Designing a minibinder against Entamoeba Skp1

The site on this target, the putative S-phase kinase-associated protein 1A of Entamoeba, poses a problem of mixed chemistry. Its helices expose oily side chains among arginines and glutamates, next to loops with polar backbone groups. A binder has to cover the greasy parts without burying a charge or a hydrogen-bonding group that has no partner. All structures and binding effects described here are computed, and none is measured.

Target sequence: MAAQNVIIESCDKTTFTVTEACANQSVLVQSLMKERSSADEPIPITNVSKEIMEQIIRWMNYHNEHPHMYNEKPEDRCRISSIQPWDVQFCEELEKDVLFQVFRGAIFMQIPMLIESCARCIAKHLVGKLPAEMREYLNEQDEYTPEELEELKKKFAH

Starting binder, 66 residues: MLTFKEFLKILGIENDKEKAEDFEKFYLIYKYAEKKFSKEEIAEIVYEFLKNYPKEKDKLLKYINK

The two are predicted to dock like this:
Amino acid sequence: MAAQNVIIESCDKTTFTVTEACANQSVLVQSLMKERSSADEPIPITNVSKEIMEQIIRWMNYHNEHPHMYNEKPEDRCRISSIQPWDVQFCEELEKDVLFQVFRGAIFMQIPMLIESCARCIAKHLVGKLPAEMREYLNEQDEYTPEELEELKKKFAH
Amino acid sequence: MLTFKEFLKILGIENDKEKAEDFEKFYLIYKYAEKKFSKEEIAEIVYEFLKNYPKEKDKLLKYINK
Repeated sequence: MAAQNVIIESCDKTTFTVTEACANQSVLVQSLMKERSSADEPIPITNVSKEIMEQIIRWMNYHNEHPHMYNEKPEDRCRISSIQPWDVQFCEELEKDVLFQVFRGAIFMQIPMLIESCARCIAKHLVGKLPAEMREYLNEQDEYTPEELEELKKKFAH
Repeated sequence: MLTFKEFLKILGIENDKEKAEDFEKFYLIYKYAEKKFSKEEIAEIVYEFLKNYPKEKDKLLKYINK
């Protein structure tokens, strides 16, 4: 039997067509493919928007065509060593909020290599920052005030 | 939410003054990340920012996955 295409649907009802091999990089999509009534039935991904799905599928297509050498018994160093320059550039070219949403989408869709690439990029941005810069990088919604930061510093002292 | 002292205790370094000072930045990363991300997301980020401190990383991951 010929390999067939899989239709993935973002939360805004935009559809994306990929091969089964490409889709199998997502443990979630792989599992849902088994539950379809027909190959033409879209697989809905209810918390990933069109824009974010475009990035996830771009990543999935690249790695379907350029497989990673993955160590089945990875230590931390082995996981990091599987990251290619393309993955670094992929994450770095994304705007911050897009990167966070791709990271969340990768976790939801269970795409291990994409999770790792996003987490590395986020961690890289955080490690070199001052506290105020970390807060700004992580969120517009849940920011400590200068007073709250001073209160935290007092807690460090005791 | 953890205090810095509690964070150091979880990592087993509360009595190591030099390492405790170095870990202030990691406490802040964890604390701010906890406000933004779920426990699963935090664990993936912790894996990367404590990669050079495997003992402390393992203890924090154990705490998060509790």

The binder meets the target mainly through its second and third helices and the loop between them. Below, residues numbered up to 66 are the binder's, and those with higher numbers are the target's. Each round is built on the best design so far and compared with it, and its substitutions are carried forward only if it comes out ahead.

Round 1. Do Glu41Gln and Lys51Arg weaken the interaction with the target? Prediction: yes, they weaken it. Glu41, on helix 3, lies against the target's Phe103 and Ile107 and forms a salt bridge with Arg104. Glutamine has a similar shape but no charge, while arginine at loop position 51 keeps a positive charge near the target's Arg120. The variant cannot be placed reliably, so the lost salt bridge is only a likely cause.

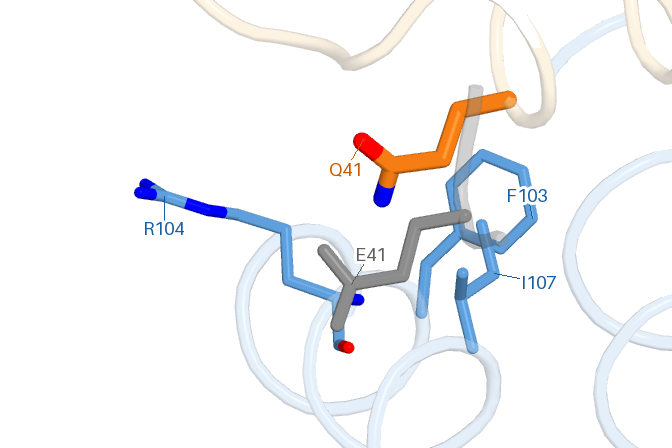
Glu41Gln beside the target's Phe103, Arg104 and Ile107, with the old side chain gray, the new one orange and target residues blue. The close-ups each come from a single predicted structure, whose polar contacts are dashed; the description keeps to bonds found in a majority of the models.

Round 2. Would I regret ordering Leu28Trp, Tyr32Ile and Phe49Ala? Prediction: no, binding improves greatly, and all three are kept. On helix 2, Trp28 retains leucine's contact with the target's Pro131 but loses Phe156. Ile32 keeps Met134 and Arg135, trading Leu138 and Tyr144 for Pro131. Position 49 only grazes the target either way. The binder shifts as a whole, perhaps seating better with less bulk at 32, but the contacts alone do not explain the gain.

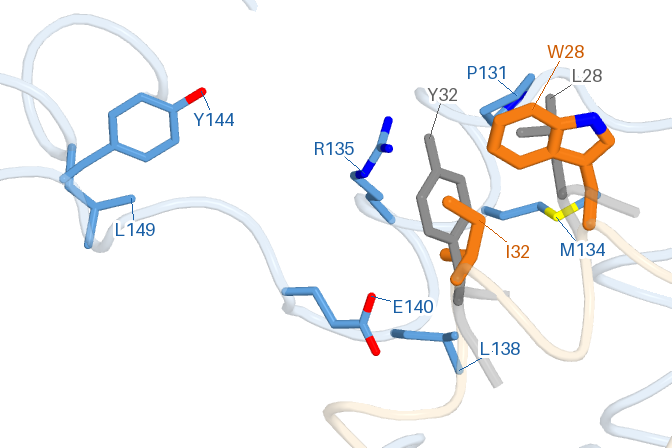
Tyr32Ile and Leu28Trp with the target's Pro131, Met134, Arg135, Leu138 and Tyr144.

Round 3. Do Lys36Ser and Glu48Leu strengthen or weaken the complex? Prediction: they weaken it severely, leaving no dependable binding arrangement. Lys36, at the end of helix 2, rests on the target's Phe100, and its backbone hydrogen-bonds to Arg104. Glu48, on helix 3, pairs with Arg120 despite the nearby negative Glu116. Serine is probably too short to cover Phe100, and leucine cannot form a salt bridge.

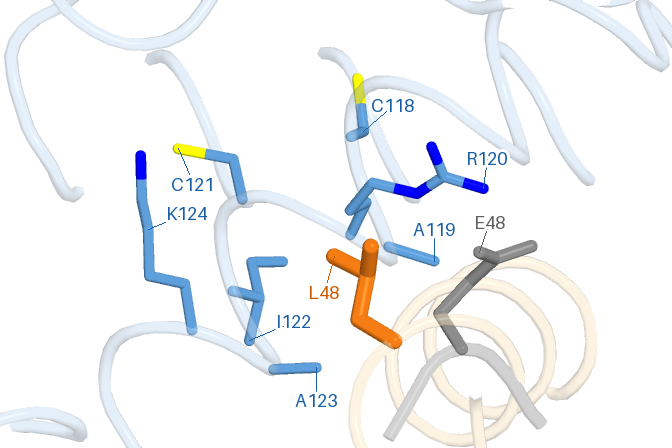
Glu48Leu laid onto the earlier design's pose, near the target's Ala119, Arg120 and Ala123.

Round 4. If the Lys25Asn and Glu44Phe variant were built, would it beat the best design so far? Prediction: most likely, yes, and both substitutions stay. Lys25 hardly reaches the target, whereas Asn25 sits against Val127 and Gly128 and hydrogen-bonds to the backbone of Gly128 and Lys129. Phe44 replaces a charge beside the oily Phe103 and Ile115 and also reaches Ile107. Both plausibly help, one supplying polar partners to a loop and the other covering a hydrophobic patch.

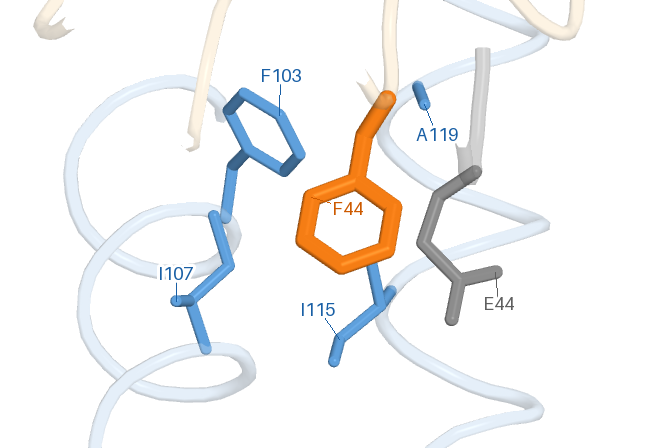
Glu44Phe with the target's Phe103, Ile107, Ile115 and Ala119.

Round 5. How is binding affected by Met1Tyr, Lys36Val and Glu41Trp? Prediction: very negatively, with no convincing complex. Met1 touches the target's Glu147 at the edge of the site. Lys36 now also contacts Glu140 and hydrogen-bonds to the backbone of Leu138, which valine's side chain cannot do. Tryptophan at 41 gives up the Arg104 salt bridge and may crowd its neighbours.

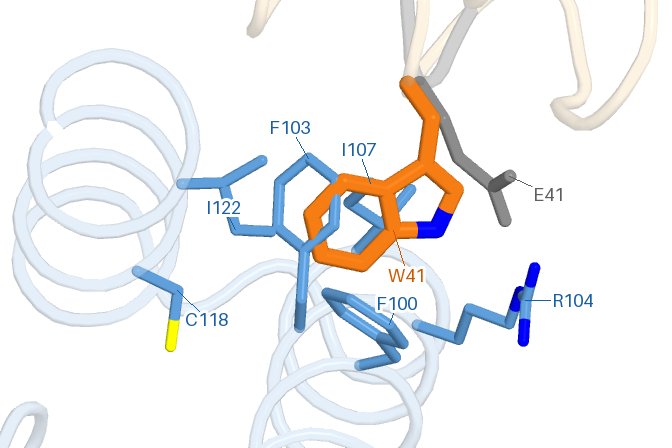
Glu41Trp laid onto the earlier design's pose, near the target's Phe103, Arg104 and Ile107.

Round 6. Are Lys36Phe and Ala49Phe neutral for binding? Prediction: no, they are highly detrimental, and the binder's position becomes uncertain. A ring at 36 could in principle cover the target's Phe100, but it lacks lysine's amine for the Leu138 backbone. Ala49 only brushes Ala123 and Val127, and the starting design accommodates phenylalanine there. Suspicion therefore leans toward position 36, although the pair is not separated.

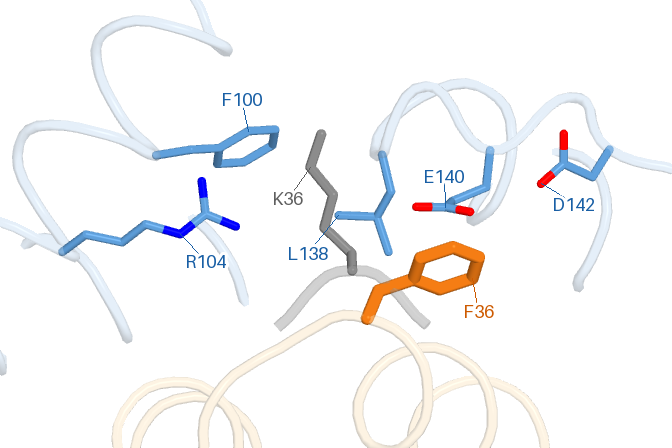
Lys36Phe laid onto the earlier design's pose, near the target's Phe100, Arg104, Leu138 and Glu140.

Round 7. Do Asn25Leu and Phe37Leu weaken the interaction? Prediction: yes, greatly, and no trustworthy placement emerges. Leucine at 25 cannot make asparagine's hydrogen bonds to the target's loop. Phe37, in the binder's connecting loop, nestles among Phe100, Phe103, Arg104 and Leu138, a space that a smaller, non-aromatic side chain probably fills less well.

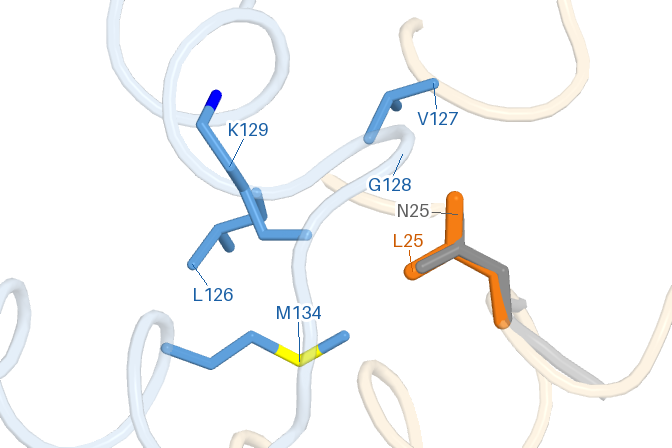
Asn25Leu laid onto the earlier design's pose, near the target's Val127, Gly128 and Lys129.

Round 8. Would I regret ordering Ile32Val and Phe44His? Prediction: probably, since binding gets worse. Valine, one carbon shorter, keeps the target's Met134 and Arg135 but loses Pro131. His44 touches the same Phe103, Ile107 and Ile115 as phenylalanine, though its polar ring presumably suits them less.

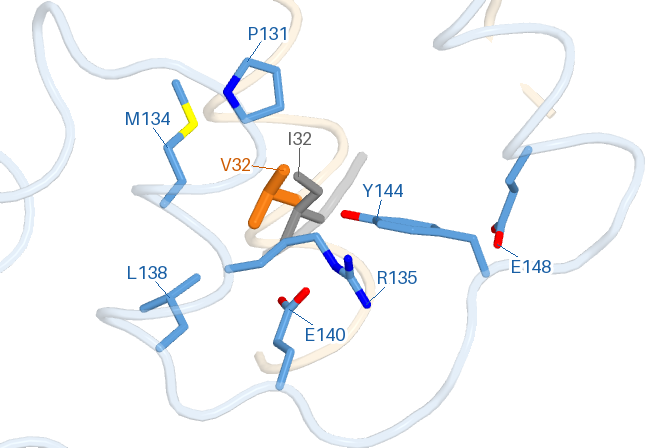
Ile32Val with the target's Pro131, Met134 and Arg135.

Round 9. Do Ile32Phe and Phe37Tyr strengthen or weaken the complex? Prediction: they weaken it greatly. Phe32 keeps isoleucine's contacts and adds the target's Leu138. Tyr37, however, holds only Arg104 and Leu138, losing Phe100 and Phe103, and Lys36 also leaves Phe100. The added hydroxyl may not fit this hydrophobic hollow, or the larger residue at 32 may push the binder away from it.

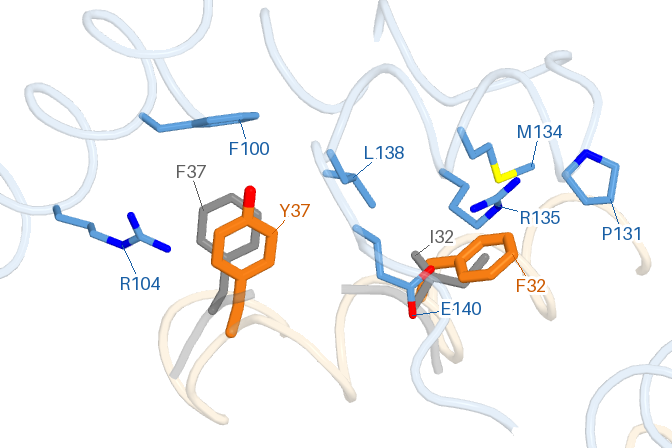
Ile32Phe and Phe37Tyr with the target's Phe100, Arg104, Pro131, Met134 and Leu138.

Round 10. Would a variant with Tyr27Lys, Lys31Asn and Glu40Tyr beat the best design so far? Prediction: probably not, as it falls far short. Position 27 has no lasting target contact either way. Asn31 gains a contact with Leu152 and a hydrogen bond from its own backbone to Tyr144, while Tyr40 loses glutamate's contact with Ile107. Elsewhere, the Glu48 salt bridge to Arg120 and the packing of Asn25 on Gly128 disappear, losses that may outweigh the gains.

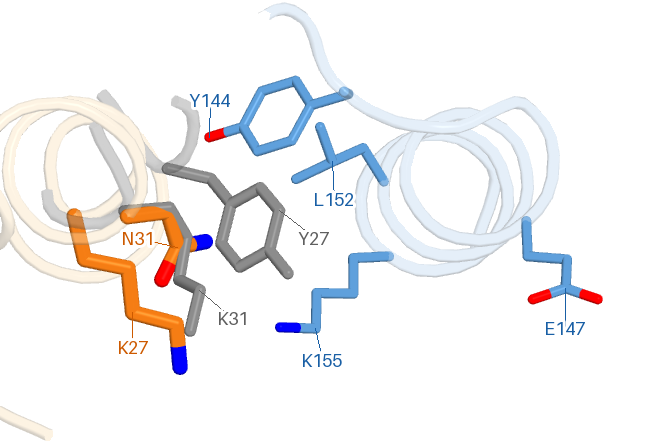
Lys31Asn and Tyr27Lys with the target's Tyr144, Glu147, Leu152 and Lys155.

Round 11. How is binding affected by Ile29Gln, Glu41Asp and Glu48Ile? Prediction: very negatively, with the complex left ill defined. Ile29, on helix 2, sits against the target's Leu126, Val127 and Met134, an unpromising place for a polar amide. Aspartate keeps the charge at 41 but may be too short for Arg104, and isoleucine at 48 cannot pair with Arg120.

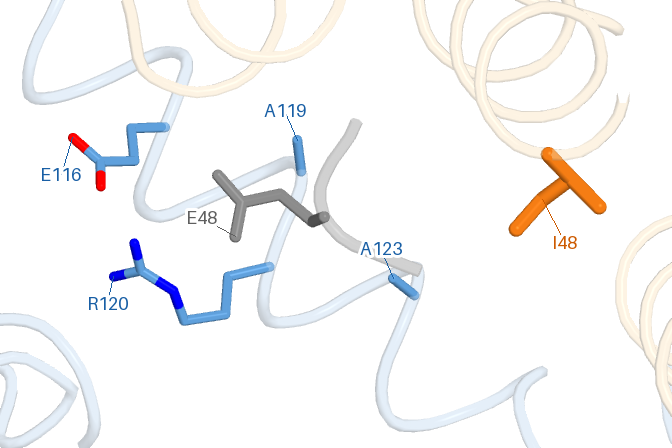
Glu48Ile laid onto the earlier design's pose, near the target's Glu116, Ala119 and Arg120.

Round 12. Are Phe4Tyr and Glu40Asp neutral for binding? Prediction: no, they are detrimental. Position 4, on helix 1, makes no consistent target contact with either ring. Glu40 leans on the target's Ile107 and the shorter aspartate does not, so side-chain length may matter even when charge is preserved.

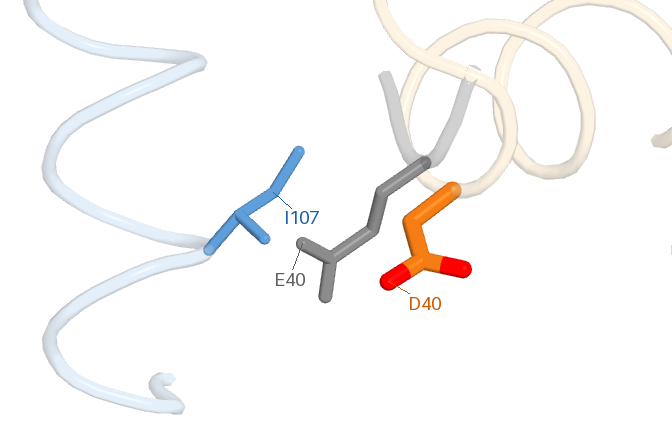
Glu40Asp beside the target's Ile107.

Round 13. Do Thr3Met and Phe37Glu weaken the interaction? Prediction: yes, sharply, and the variant finds no reliable position. Thr3 merely skims the target's Glu147. The likelier cause is at 37, where a carboxylate replaces the ring among Phe100, Phe103 and Leu138. Having Arg104 nearby apparently does not compensate.

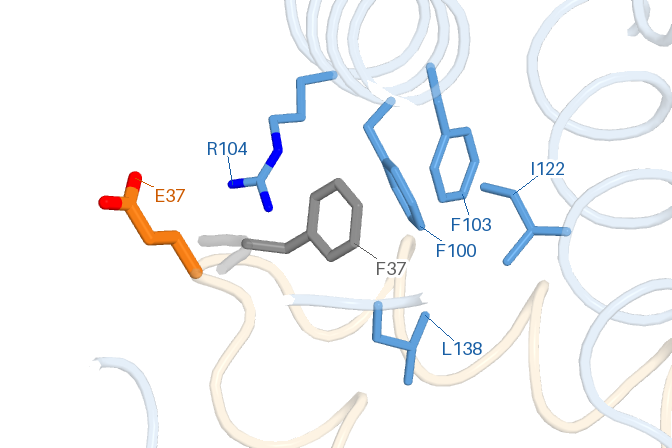
Phe37Glu with the target's Phe100, Phe103, Arg104 and Leu138.

Round 14. Would I regret ordering Val46Phe and Tyr47Asn? Prediction: no, binding improves, and both are carried forward. Neither helix 3 position holds a steady target contact before or after, so contacts do not explain the result. An effect on the binder's own packing is possible.

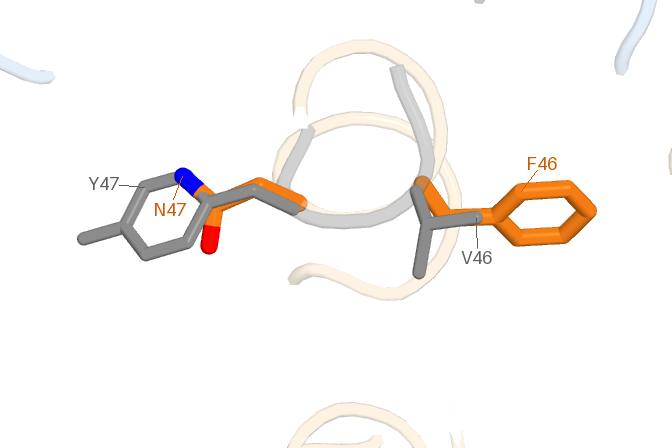
Val46Phe and Tyr47Asn, with no target residue close enough to be drawn.

Round 15. Do Asn25Thr and Ile45Phe strengthen or weaken the complex? Prediction: they weaken it greatly. Thr25 keeps the hydrogen bond to the target's Gly128 but loses the one to Lys129. Phe45, on helix 3, retains Ile122 and Ala123 while exchanging Phe103 for Leu126. Lys36 loses Phe100 and its hydrogen bonds to Arg104 and Leu138, suggesting that the bigger ring may pry that part of the interface apart.

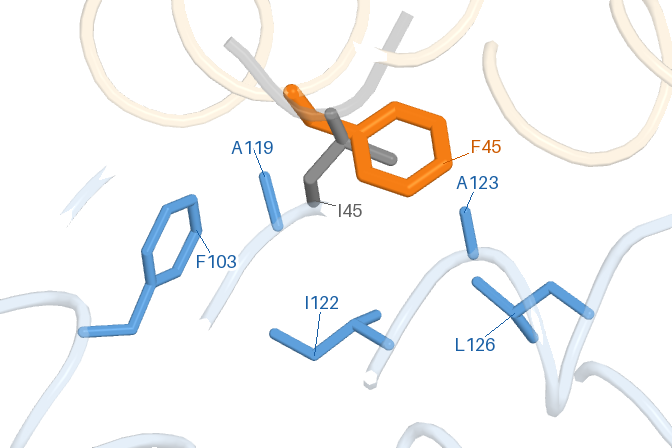
Ile45Phe with the target's Phe103, Ile122, Ala123 and Leu126.

Round 16. Would a variant with Thr3Ser and Asn25Val beat the best design so far? Prediction: probably not, as it falls short. Ser3 loses the contact that Thr3 now makes with the target's Glu151. Val25 touches Val127 but forfeits the hydrogen bonds to Gly128 and Lys129, again suggesting that this loop prefers an amide.

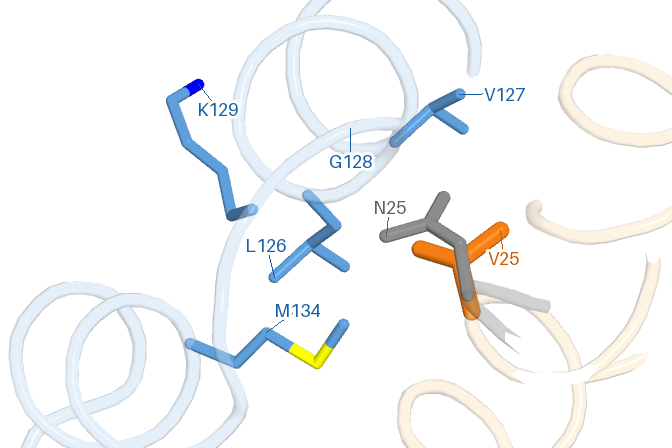
Asn25Val with the target's Val127, Gly128 and Lys129.

Round 17. How is binding affected by Ile29Phe and Ile45Met? Prediction: negatively. Phe29 keeps the target's Leu126, Val127 and Met134 and adds Ala123, while Met45 keeps Phe103 and Ile122 but loses Ala123. Lys36 also slips off Glu140 and packs against Leu138. Both replacements remain hydrophobic, so the cost may lie in shape, with compact, branched isoleucine fitting better.

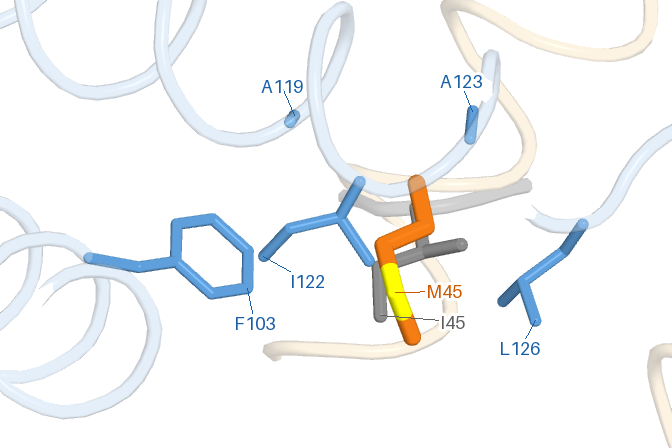
Ile45Met with the target's Phe103, Ile122 and Ala123.

Round 18. Are Phe4Met, Phe26Ala and Phe44Leu neutral for binding? Prediction: no, they are detrimental. Met4 loses a glancing contact with the target's Lys155, and Ala26 no longer reaches Val127. Leu44 keeps Phe103, Ile107 and Ile115, but Phe37 loses Phe103 and Glu40 loses Ile107. Removing these rings may loosen both the interface and the binder's own packing.

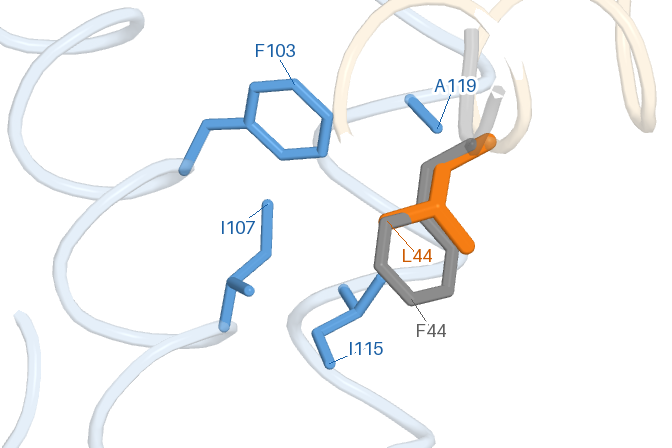
Phe44Leu with the target's Phe103, Ile107 and Ile115.

The best design overall comes from round 14 and carries Lys25Asn, Leu28Trp, Tyr32Ile, Glu44Phe, Val46Phe, Tyr47Asn and Phe49Ala. It is predicted to bind far better than the start, with a confidently modelled interface.

Final binder: MLTFKEFLKILGIENDKEKAEDFENFYWIYKIAEKKFSKEEIAFIFNEALKNYPKEKDKLLKYINK

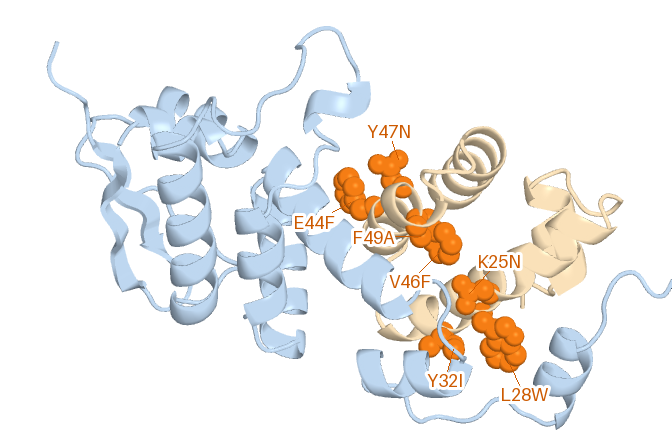
The final complex, with the target pale blue, the binder pale orange and side chains that differ from the start as orange spheres.

What does this target want from a binder? Since the substitutions come in groups, each preference is an inference. The predictions favor a hydrophobic centre, with Phe37 against the target's Phe100, Phe103 and Leu138, Phe44 over Phe103, Ile107 and Ile115, and Ile45 beside Ile122. On helix 2 they favor Trp28 and Ile32 around Pro131 and Met134, with Ile29 against Leu126 and Val127.

Around that centre, they favor polar side chains of the proper reach: Asn25 for the backbone of Gly128 and Lys129, Lys36 for Phe100 and the Leu138 backbone, Glu41 for Arg104, Glu48 for Arg120, and Glu40 alongside Ile107. They argue against swapping these for oily or shorter residues, putting polar groups at 29, 37 or 44, and enlarging the well-fitted isoleucines.